# Side-chain chemistry of a minibinder against a Bacteroidota ABC transporter ATPase

A surface that mixes exposed hydrophobic side chains with charged ones poses a chemical problem: a binder must cover the former without stranding the latter away from water or a partner. This site on an ABC transporter ATPase from Bacteroidota presented such a mixture across helices, strands and loops. All structures and outcomes described here were predicted by a model, and none was measured.

Target sequence: MTATAPAPAKRLTDLPAHARLWVYKTARDLSHAEQNLVRDRGAAFTSSWAAHGSPLDAVVDVLHNRFVVLAVDEDQALASGCSIDKSVGFIKQLEHDLNLMLTDRMIVVFDGPSGITSCRLQDLPELLKEGVLSGDTMVYDDLVPTMGDLRERFHARLRDTWLARYLGA

Starting binder, 80 residues: SRYRAAYEEAERLSREAEAIGVLSDELRRDLFDAKIFLRGLQEEIFRSPGPISPEQEEFLELSLEFVTERFEAIIRHANQ

Folding the sequences together gives this model.
């Protein structure tokens, strides 16, 4: 039998607070096998960035079984910077390989009674009006732009995120 | 309706942001994200032919306001 030792690869927590990140999410949990695929493909993607001139400190990881996170420390970007076309292409290939969406901005992920779950953004006002969700509901703010913001504000009360605008409806 | 006017304004700002000749990679990524959000709202606006509820109208107005703020921020930062 074989146990895979943890790779010494760069981890998301190794990046400085100013590292720029993008969060992609799905409406369902990723299986362990799916998460391994994401991390393996992410390592391949970020490795090619390091091979094209100046090294880029970048990581792809999975958080909470739902979030694919790409983080980049741009302090060392002396060649072409992180191209949005390349990162979008990587994410689209993952969507194809996993047969699911990662770029759906109309999903709200939150702590439900039985664990992390999601709803459609357009359903949020009714869920708030009915009291199923509230300003105290813990949500995941996927618009946080840096590792520092991820550490401090990713898992936050709805009232403390951009979603607060729906509370006064 | 007010949300359709808000949609047209968001589309105008999206085109304005796209017309900026030089955007940093960060601003280009922010523009991409904002455009995806706007596309999602467009799909909701045109999802069905019937009238929409007052609650859905308010949802669209609030959401379009948020997207408009994102495009405006991109334009502001690009002009600095």
């Amino acid at each position: 039998m074989t146990a895979t030792a943890p790779a010494p690869a760069k981890r998301l927590t190794d990046l400085p607070a100013h590292a720029r990140l993008w969060v992609y999410k799905t409406a369902r949990d990723l299986s362990h096998a799916e998460q391994n695929l994401v991390r393996d493909r992410g390592a391949a993607f970020t490795s090619s960035w390091a091979a094209h001139g100046s090294p880029l400190d970048a990581v792809v990881d999975v958080l909470h079984n739902r979030f694919v996170v790409l983080a980049v420390d741009e302090d060392q970007a002396l060649a072409s910077g992180c191209s949005i076309d390349k990162s979008v292409g990587f994410i689209k290939q993952l969507e194809h390989d996993l047969n699911l969406m990662l770029t759906d901005r109309m999903i709200v992920v939150f702590d439900g009674p039985s664990g992390i779950t999601s709803c459609r953004l357009q359903d949020l006002p009714e869920l708030l009006k009915e009291g199923v969700l509230s300003g105290d509901t813990m949500v995941y703010d996927d618009l946080v732009p840096t590792m520092g913001d991820l550490r401090e504000r990713f898992h936050a009360r709805l009232r403390d995120t951009w979603l607060a605008r729906y509370l006064g409806a | 309706s007010r949300y359709r006017a808000a949609y047209e304004e968001a589309e105008r700002l999206s085109r304005e942001a796209e017309a900026i000749g030089v955007l940093s990679d960060e601003l280009r990524r922010d523009l991409f994200d904002a455009k995806i959000f706007l596309r999602g709202l467009q799909e909701e606006i045109f999802r069905s032919p019937g009238p929409i509820s007052p609650e859905q109208e308010e949802f669209l107005e609030l959401s379009l306001e948020f997207v408009t703020e994102r495009f405006e921020a991109i334009i502001r930062h690009a002009n600095q």

The binder faced the target with helices 2 and 3. A script chose the mutations, and each mutant was built on and compared with the baseline, the best design so far. Residues belong to the binder unless labelled as the target's.

## Helix 2 and the flanking charges

Arginine in place of both Asp30 and Phe37 was predicted to be very harmful. Asp30 had lacked a steady partner, whereas Phe37, midway along helix 2, had rested against target Arg105, Met106, Leu121 and Trp162. The mutant could not be placed reliably, plausibly because a positive charge suited neither that hydrophobic patch nor its arginine.

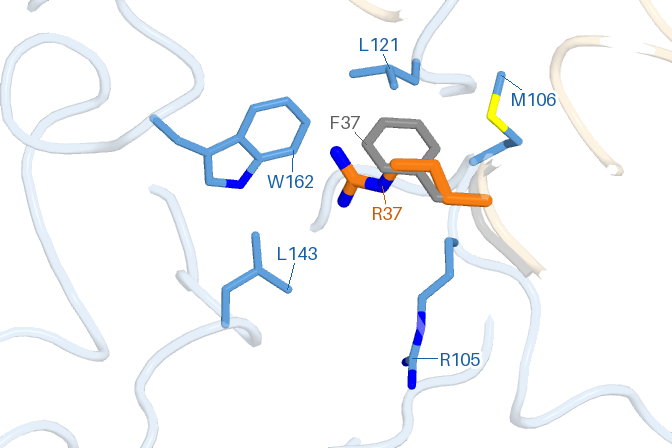
Arginine (orange) in place of Phe37 (gray), overlaid on the baseline pose, with target Arg105, Met106, Leu121 and Trp162 (blue). Here and below, any dashes link polar atoms that lie close in one sampled model; the text counts only contacts that most of the models share.

With arginine in place of Glu26, glycine in place of Arg29, tyrosine in place of Phe32 and isoleucine in place of Glu55, computed binding went up. Gly29 gave up contacts with target Trp22, Tyr24 and Ile84 but removed a positive charge near target Arg105. Arg26 made a backbone hydrogen bond with target Arg20 despite their like charges, and Asp25 engaged target Ala79 and Ser80. Tyr32 stayed on target Val88, while Ile55 traded a salt bridge to target Lys129 for packing. Relieved repulsion may have contributed, although no mutation was isolated. This became the baseline.

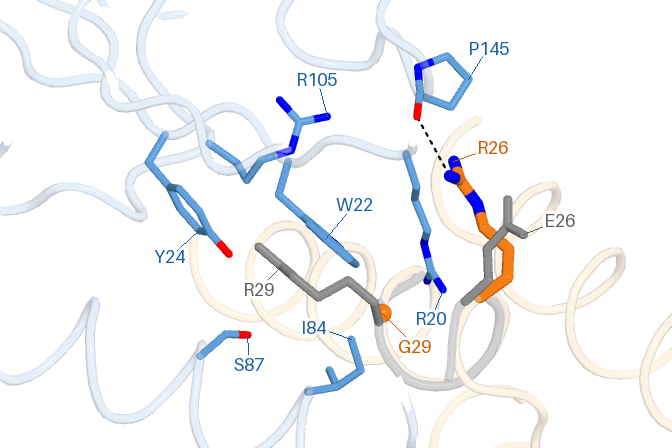
Glycine in place of Arg29 and arginine in place of Glu26, with target Arg20, Trp22 and Arg105.

Glutamate in place of Asp25, Arg26 and Ile55, with phenylalanine in place of Tyr32, sent computed binding sharply down. Positions 25 and 26 lost their backbone hydrogen bonds with target Arg20, Glu25 missed the bond to target Ser80, and Glu55 scarcely reached target Lys129. The shorter aspartate may have fitted the target loop better.

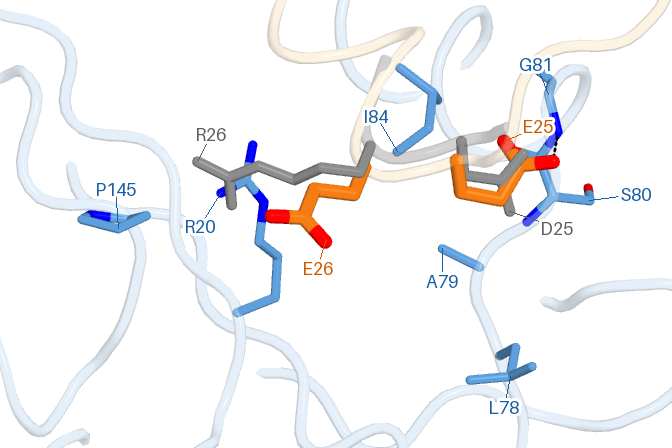
Glutamate in place of Asp25 and Arg26, with target Arg20, Ser80 and Gly81.

Combining glutamate in place of Asp25 and Arg26 with arginine in place of Phe37 and Glu69 was predicted to be severely harmful. The binder sat differently, without the Phe37 packing or the Glu69 salt bridge to target Arg165. Each new arginine had replaced the partner of a target arginine, suggesting repulsion.

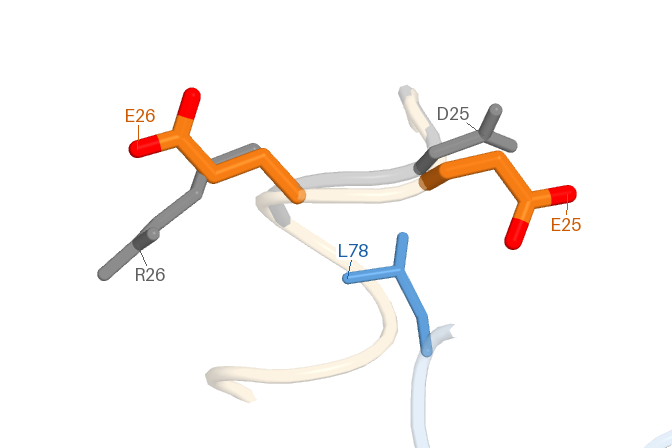
Glutamate in place of Asp25 and Arg26 near target Leu78, with the baseline overlaid on the mutant's pose.

## The hydrophobic face of helices 2 and 3

Aspartate in place of Gln56, arginine in place of Leu62, glutamine in place of Ser63 and leucine in place of Arg70 drove computed binding far down. On helix 3, Leu62 had lain against target Arg165 and Tyr166, while Ser63 and Gln56 had hydrogen-bonded to target Tyr166 and Gln122, respectively. No dependable arrangement emerged, perhaps partly because Arg62 brought like charges together.

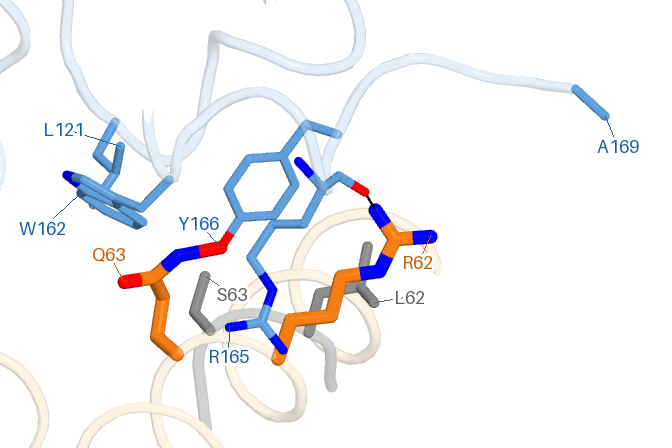
Arginine in place of Leu62 and glutamine in place of Ser63, with target Arg165 and Tyr166.

Methionine in place of Phe37, paired with phenylalanine in place of Leu41, was predicted to be harmless but offered no gain, so the baseline stood. Met37 contacted target Arg105, Leu143 and Trp162, and Phe41 covered target Met106 and Leu121. The two apparently shared out the surface that Phe37 had covered.

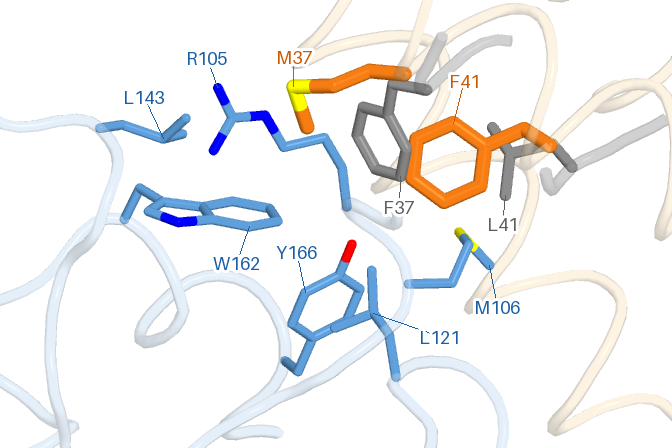
Methionine in place of Phe37 and phenylalanine in place of Leu41, with target Met106, Leu121 and Trp162.

For alanine in place of Arg26, histidine in place of Tyr32, valine in place of Ile36 and isoleucine in place of Phe59, computed binding fell steeply. The binder shifted, with Ala26 losing target Arg20, Val36 losing target Arg105 and Ile59 losing target Met106. New hydrogen bonds from His32 to target Trp22 and Tyr24 seemingly could not compensate.

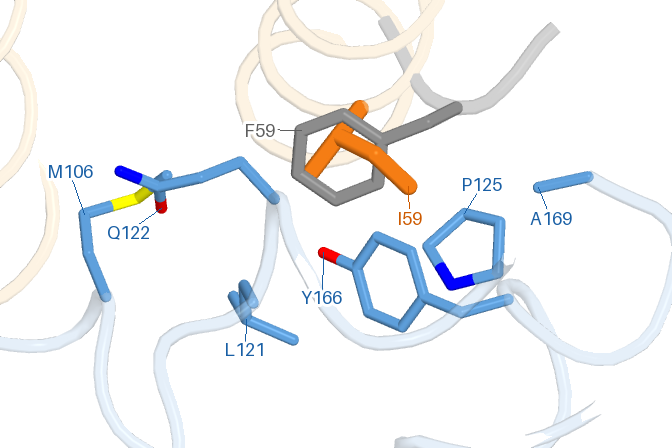
Isoleucine in place of Phe59, with target Met106, Leu121, Pro125 and Tyr166.

Tryptophan in place of Phe37 and tyrosine in place of Phe66 were together predicted to be very harmful. Trp37 lost target Met106 and Ile55 lost target Glu126, while Tyr66 retained target Leu143, Trp162 and Arg165. These modest changes did not explain so large a decline.

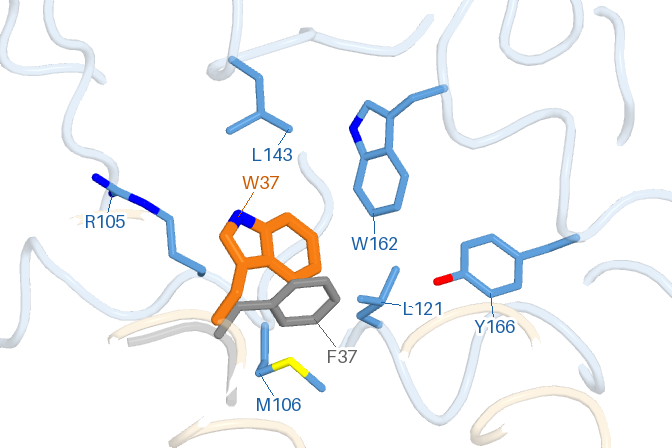
Tryptophan in place of Phe37, with target Arg105, Met106, Leu121 and Trp162.

With leucine in place of Gly40 and glutamine in place of Arg70, computed binding went far down. Both original residues had only grazed the target. Leu40 met target Thr103 and Arg105 in a different binding arrangement, suggesting that the original one left little room for a side chain there.

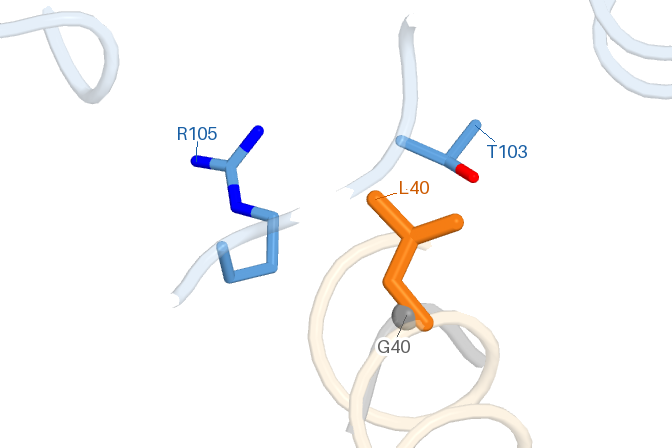
Leucine in place of Gly40 near target Thr103 and Arg105, with the baseline overlaid on the mutant's pose.

A mutant carrying lysine in place of Arg28, isoleucine in place of Tyr32, glutamate in place of Phe37 and asparagine in place of Glu44 showed a large drop in computed binding. The binder repositioned, Glu37 formed a salt bridge with target Arg105, and position 44 exchanged target Gln122 for target Asp104 and its neighbours. These polar contacts probably did not repay the lost aromatic packing.

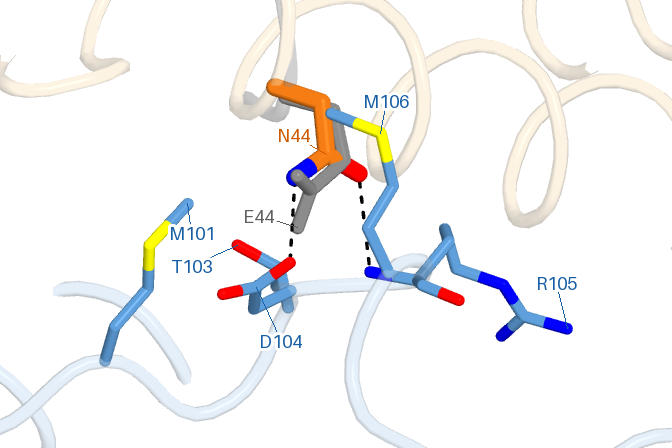
Asparagine in place of Glu44 near target Asp104, Arg105 and Met106, with the baseline overlaid on the mutant's pose.

Methionine in place of Phe37, phenylalanine in place of Leu41, proline in place of Phe59 and arginine in place of Leu62 were predicted to be highly harmful, leaving the binder's position uncertain. Because the first two had been tolerated together, the helix 3 pair was the likely cause. Proline removed a ring spanning target Met106, Leu121, Gln122, Pro125 and Tyr166, and it can also distort a helix.

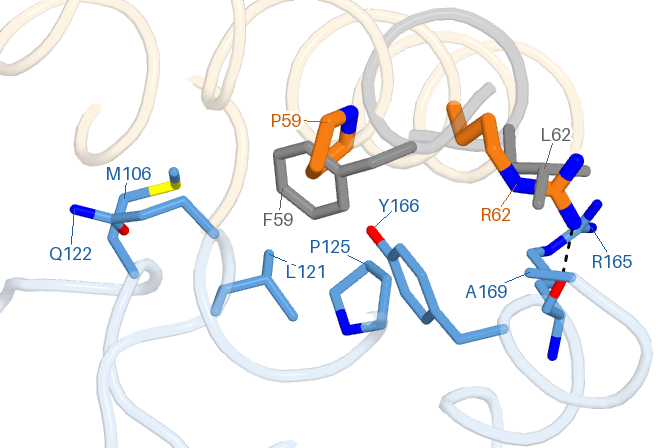
Proline in place of Phe59 and arginine in place of Leu62, with target Pro125, Arg165 and Tyr166.

Tyrosine in place of Ile55, threonine in place of Phe59, serine in place of Phe66 and histidine in place of Glu69 brought computed binding down heavily. No convincing complex was modelled. Small polar side chains presumably could not replace the rings lying on target Tyr166 and Trp162, and an acidic partner of target Arg165 was also gone.

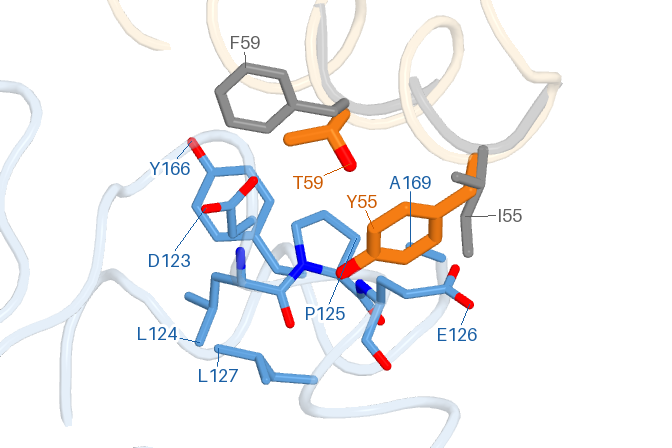
Threonine in place of Phe59 and tyrosine in place of Ile55, overlaid on the baseline pose, with target Pro125, Glu126 and Tyr166.

## The polar rim and adjoining positions

Glutamine in place of Asp25, with glutamate in place of Tyr32, Asp33 and Leu62, was predicted to be harmful. Gln25 lost the hydrogen bonds to target Arg20, Ser80 and Gly81, and Glu32 left target Val88. Glu33 kept the salt bridge to target Arg105 and Glu62 added one to target Arg165, but the losses apparently weighed more.

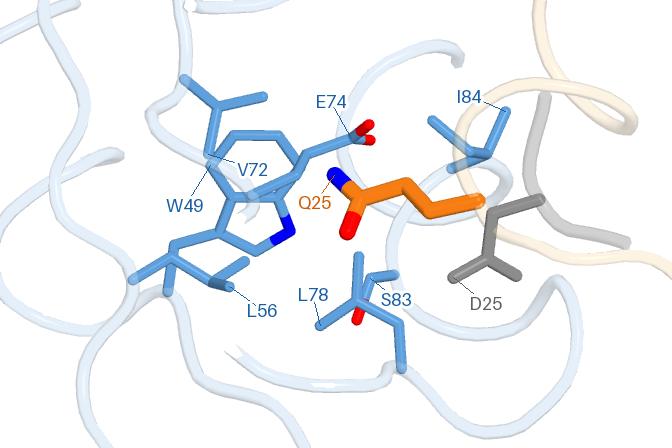
Glutamine in place of Asp25, with target Glu74, Leu78 and Ile84.

Given glutamate in place of Asp25 and Arg26, and arginine in place of Gly29 and Phe37, computed binding plunged. The binder found no reliable position. Both arginines occupied sites near target Arg105, so repulsion may have compounded the loss of the Phe37 ring.

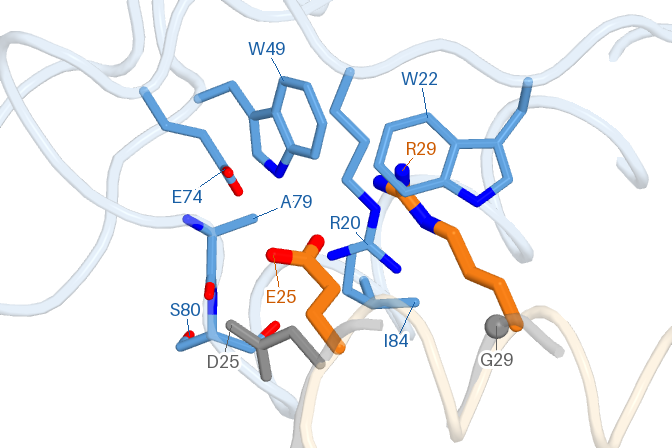
Glutamate in place of Asp25 and arginine in place of Gly29, overlaid on the baseline pose, with target Arg20, Trp22 and Ser80.

Proline in place of Glu44 and leucine in place of Ile55 left computed binding essentially unchanged, and neither was retained. Pro44 lost the hydrogen bond to target Gln122, Leu55 added packing against target Pro125, and Asp25 changed partners. The lost bond was perhaps dispensable, or offset elsewhere.

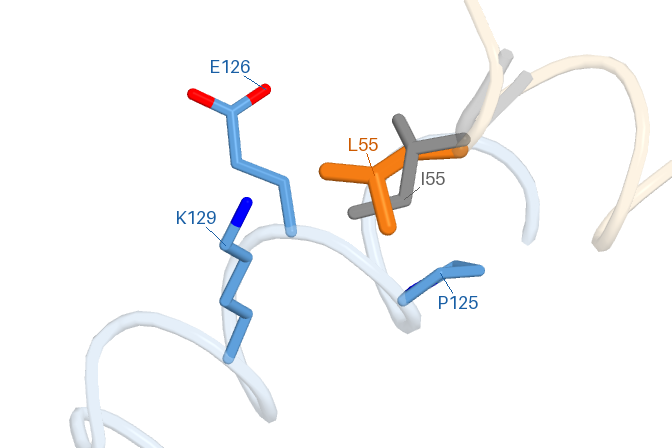
Leucine in place of Ile55, with target Pro125, Glu126 and Lys129.

Threonine in place of Asp33 and aspartate in place of Ile36 were predicted to be helpful, and this mutant became the baseline. The Asp33 salt bridge to target Arg105 and the Ile36 packing against target Thr103 and Arg105 gave way to glancing contacts. However, Arg28 and Tyr32 gained packing against target Ile84, and Tyr32 hydrogen-bonded to target Asp85. The benefit may therefore have been indirect, through better seating of helix 2.

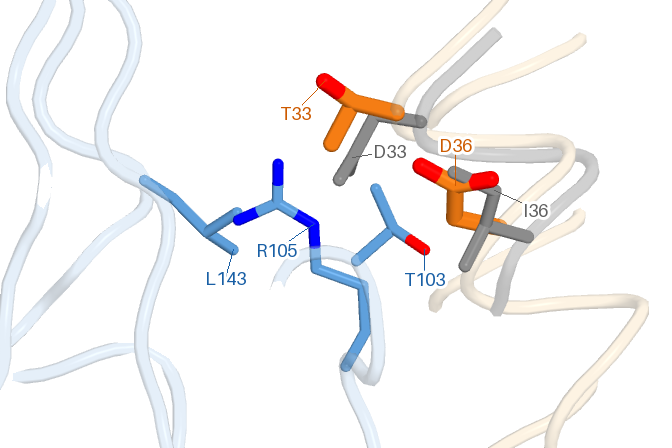
Aspartate in place of Ile36 and threonine in place of Asp33, with target Thr103, Arg105 and Leu143.

With tryptophan in place of Leu41 and leucine in place of Glu44, computed binding went down. Trp41 reached target Leu121 as well as target Met106, but Phe59 lost that methionine, and Leu44 could not hydrogen-bond to target Gln122. The bulky indole may have crowded neighbouring packing.

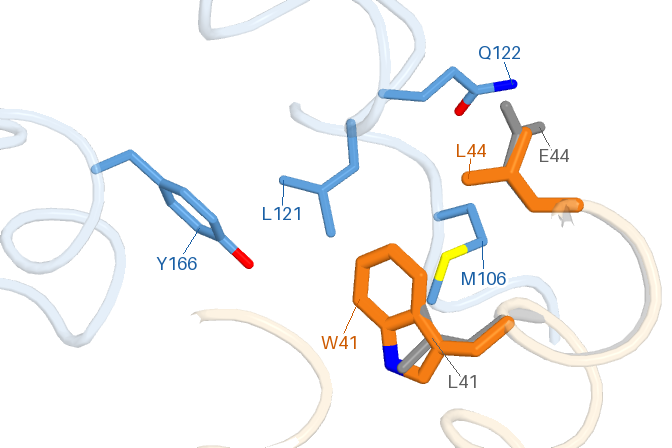
Tryptophan in place of Leu41 and leucine in place of Glu44, with target Met106, Leu121 and Gln122.

Glutamate in place of Asp25 and Arg26, alongside arginine in place of Phe37 and Glu65, was predicted to be very harmful. The binder adopted another orientation, losing the Phe37 packing and the salt bridges from Arg26 to target Glu74 and from Glu65 to target Arg165. The charge reversals plausibly added to the cost of removing the ring.

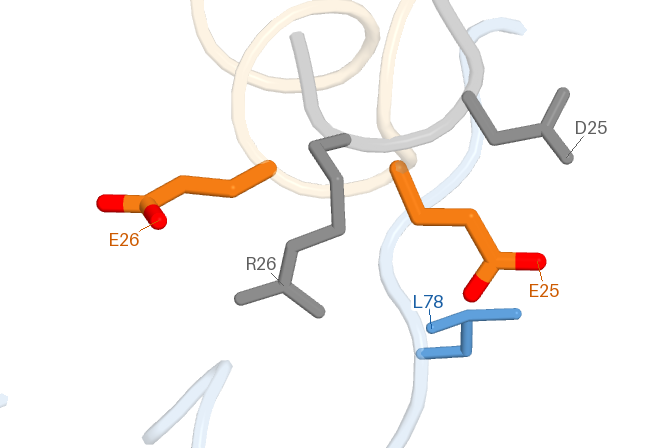
Glutamate in place of Asp25 and Arg26 near target Leu78, with the baseline overlaid on the mutant's pose.

## The whole interface

The best design carried Arg26, Gly29, Tyr32, Thr33, Asp36 and Ile55. Its computed binding was far above that of the starting binder, and its interface was predicted with confidence.

Final sequence: SRYRAAYEEAERLSREAEAIGVLSDRLRGDLYTAKDFLRGLQEEIFRSPGPISPIQEEFLELSLEFVTERFEAIIRHANQ

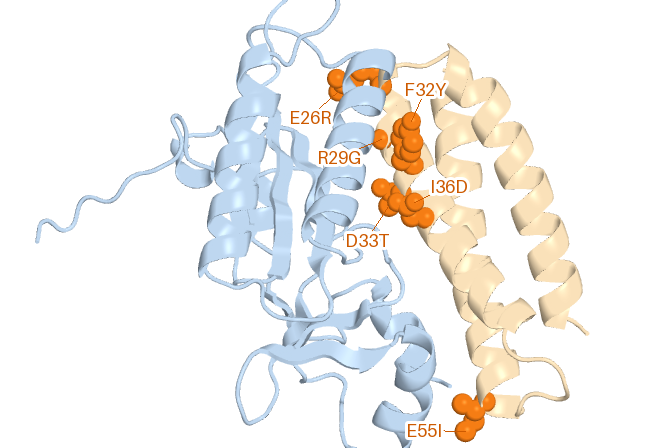
The final complex, with the target pale blue, the binder pale orange and side chains differing from the start as orange spheres.

The predictions favored a hydrophobic centre, with Phe37, Leu41, Phe59, Leu62 and Phe66 covering target Met106, Leu121, Leu143, Trp162 and Tyr166. Methionine at 37 was tolerated alongside phenylalanine at 41. Around this centre they favored a short acid at 25 beside target Gly81, arginines at 26 and 28 opposite target Glu74 and Asp85, glycine at 29, tyrosine at 32, small polar residues at 33 and 36, and glutamates at 65 and 69 facing target Arg165.

The predictions disfavored mutants with charge at 37 or 62, smaller side chains at 59 or 66, bulk at 40, tryptophan at 37 or 41, or longer side chains at 25. Because mutations came in groups, each single-position preference remained an inference.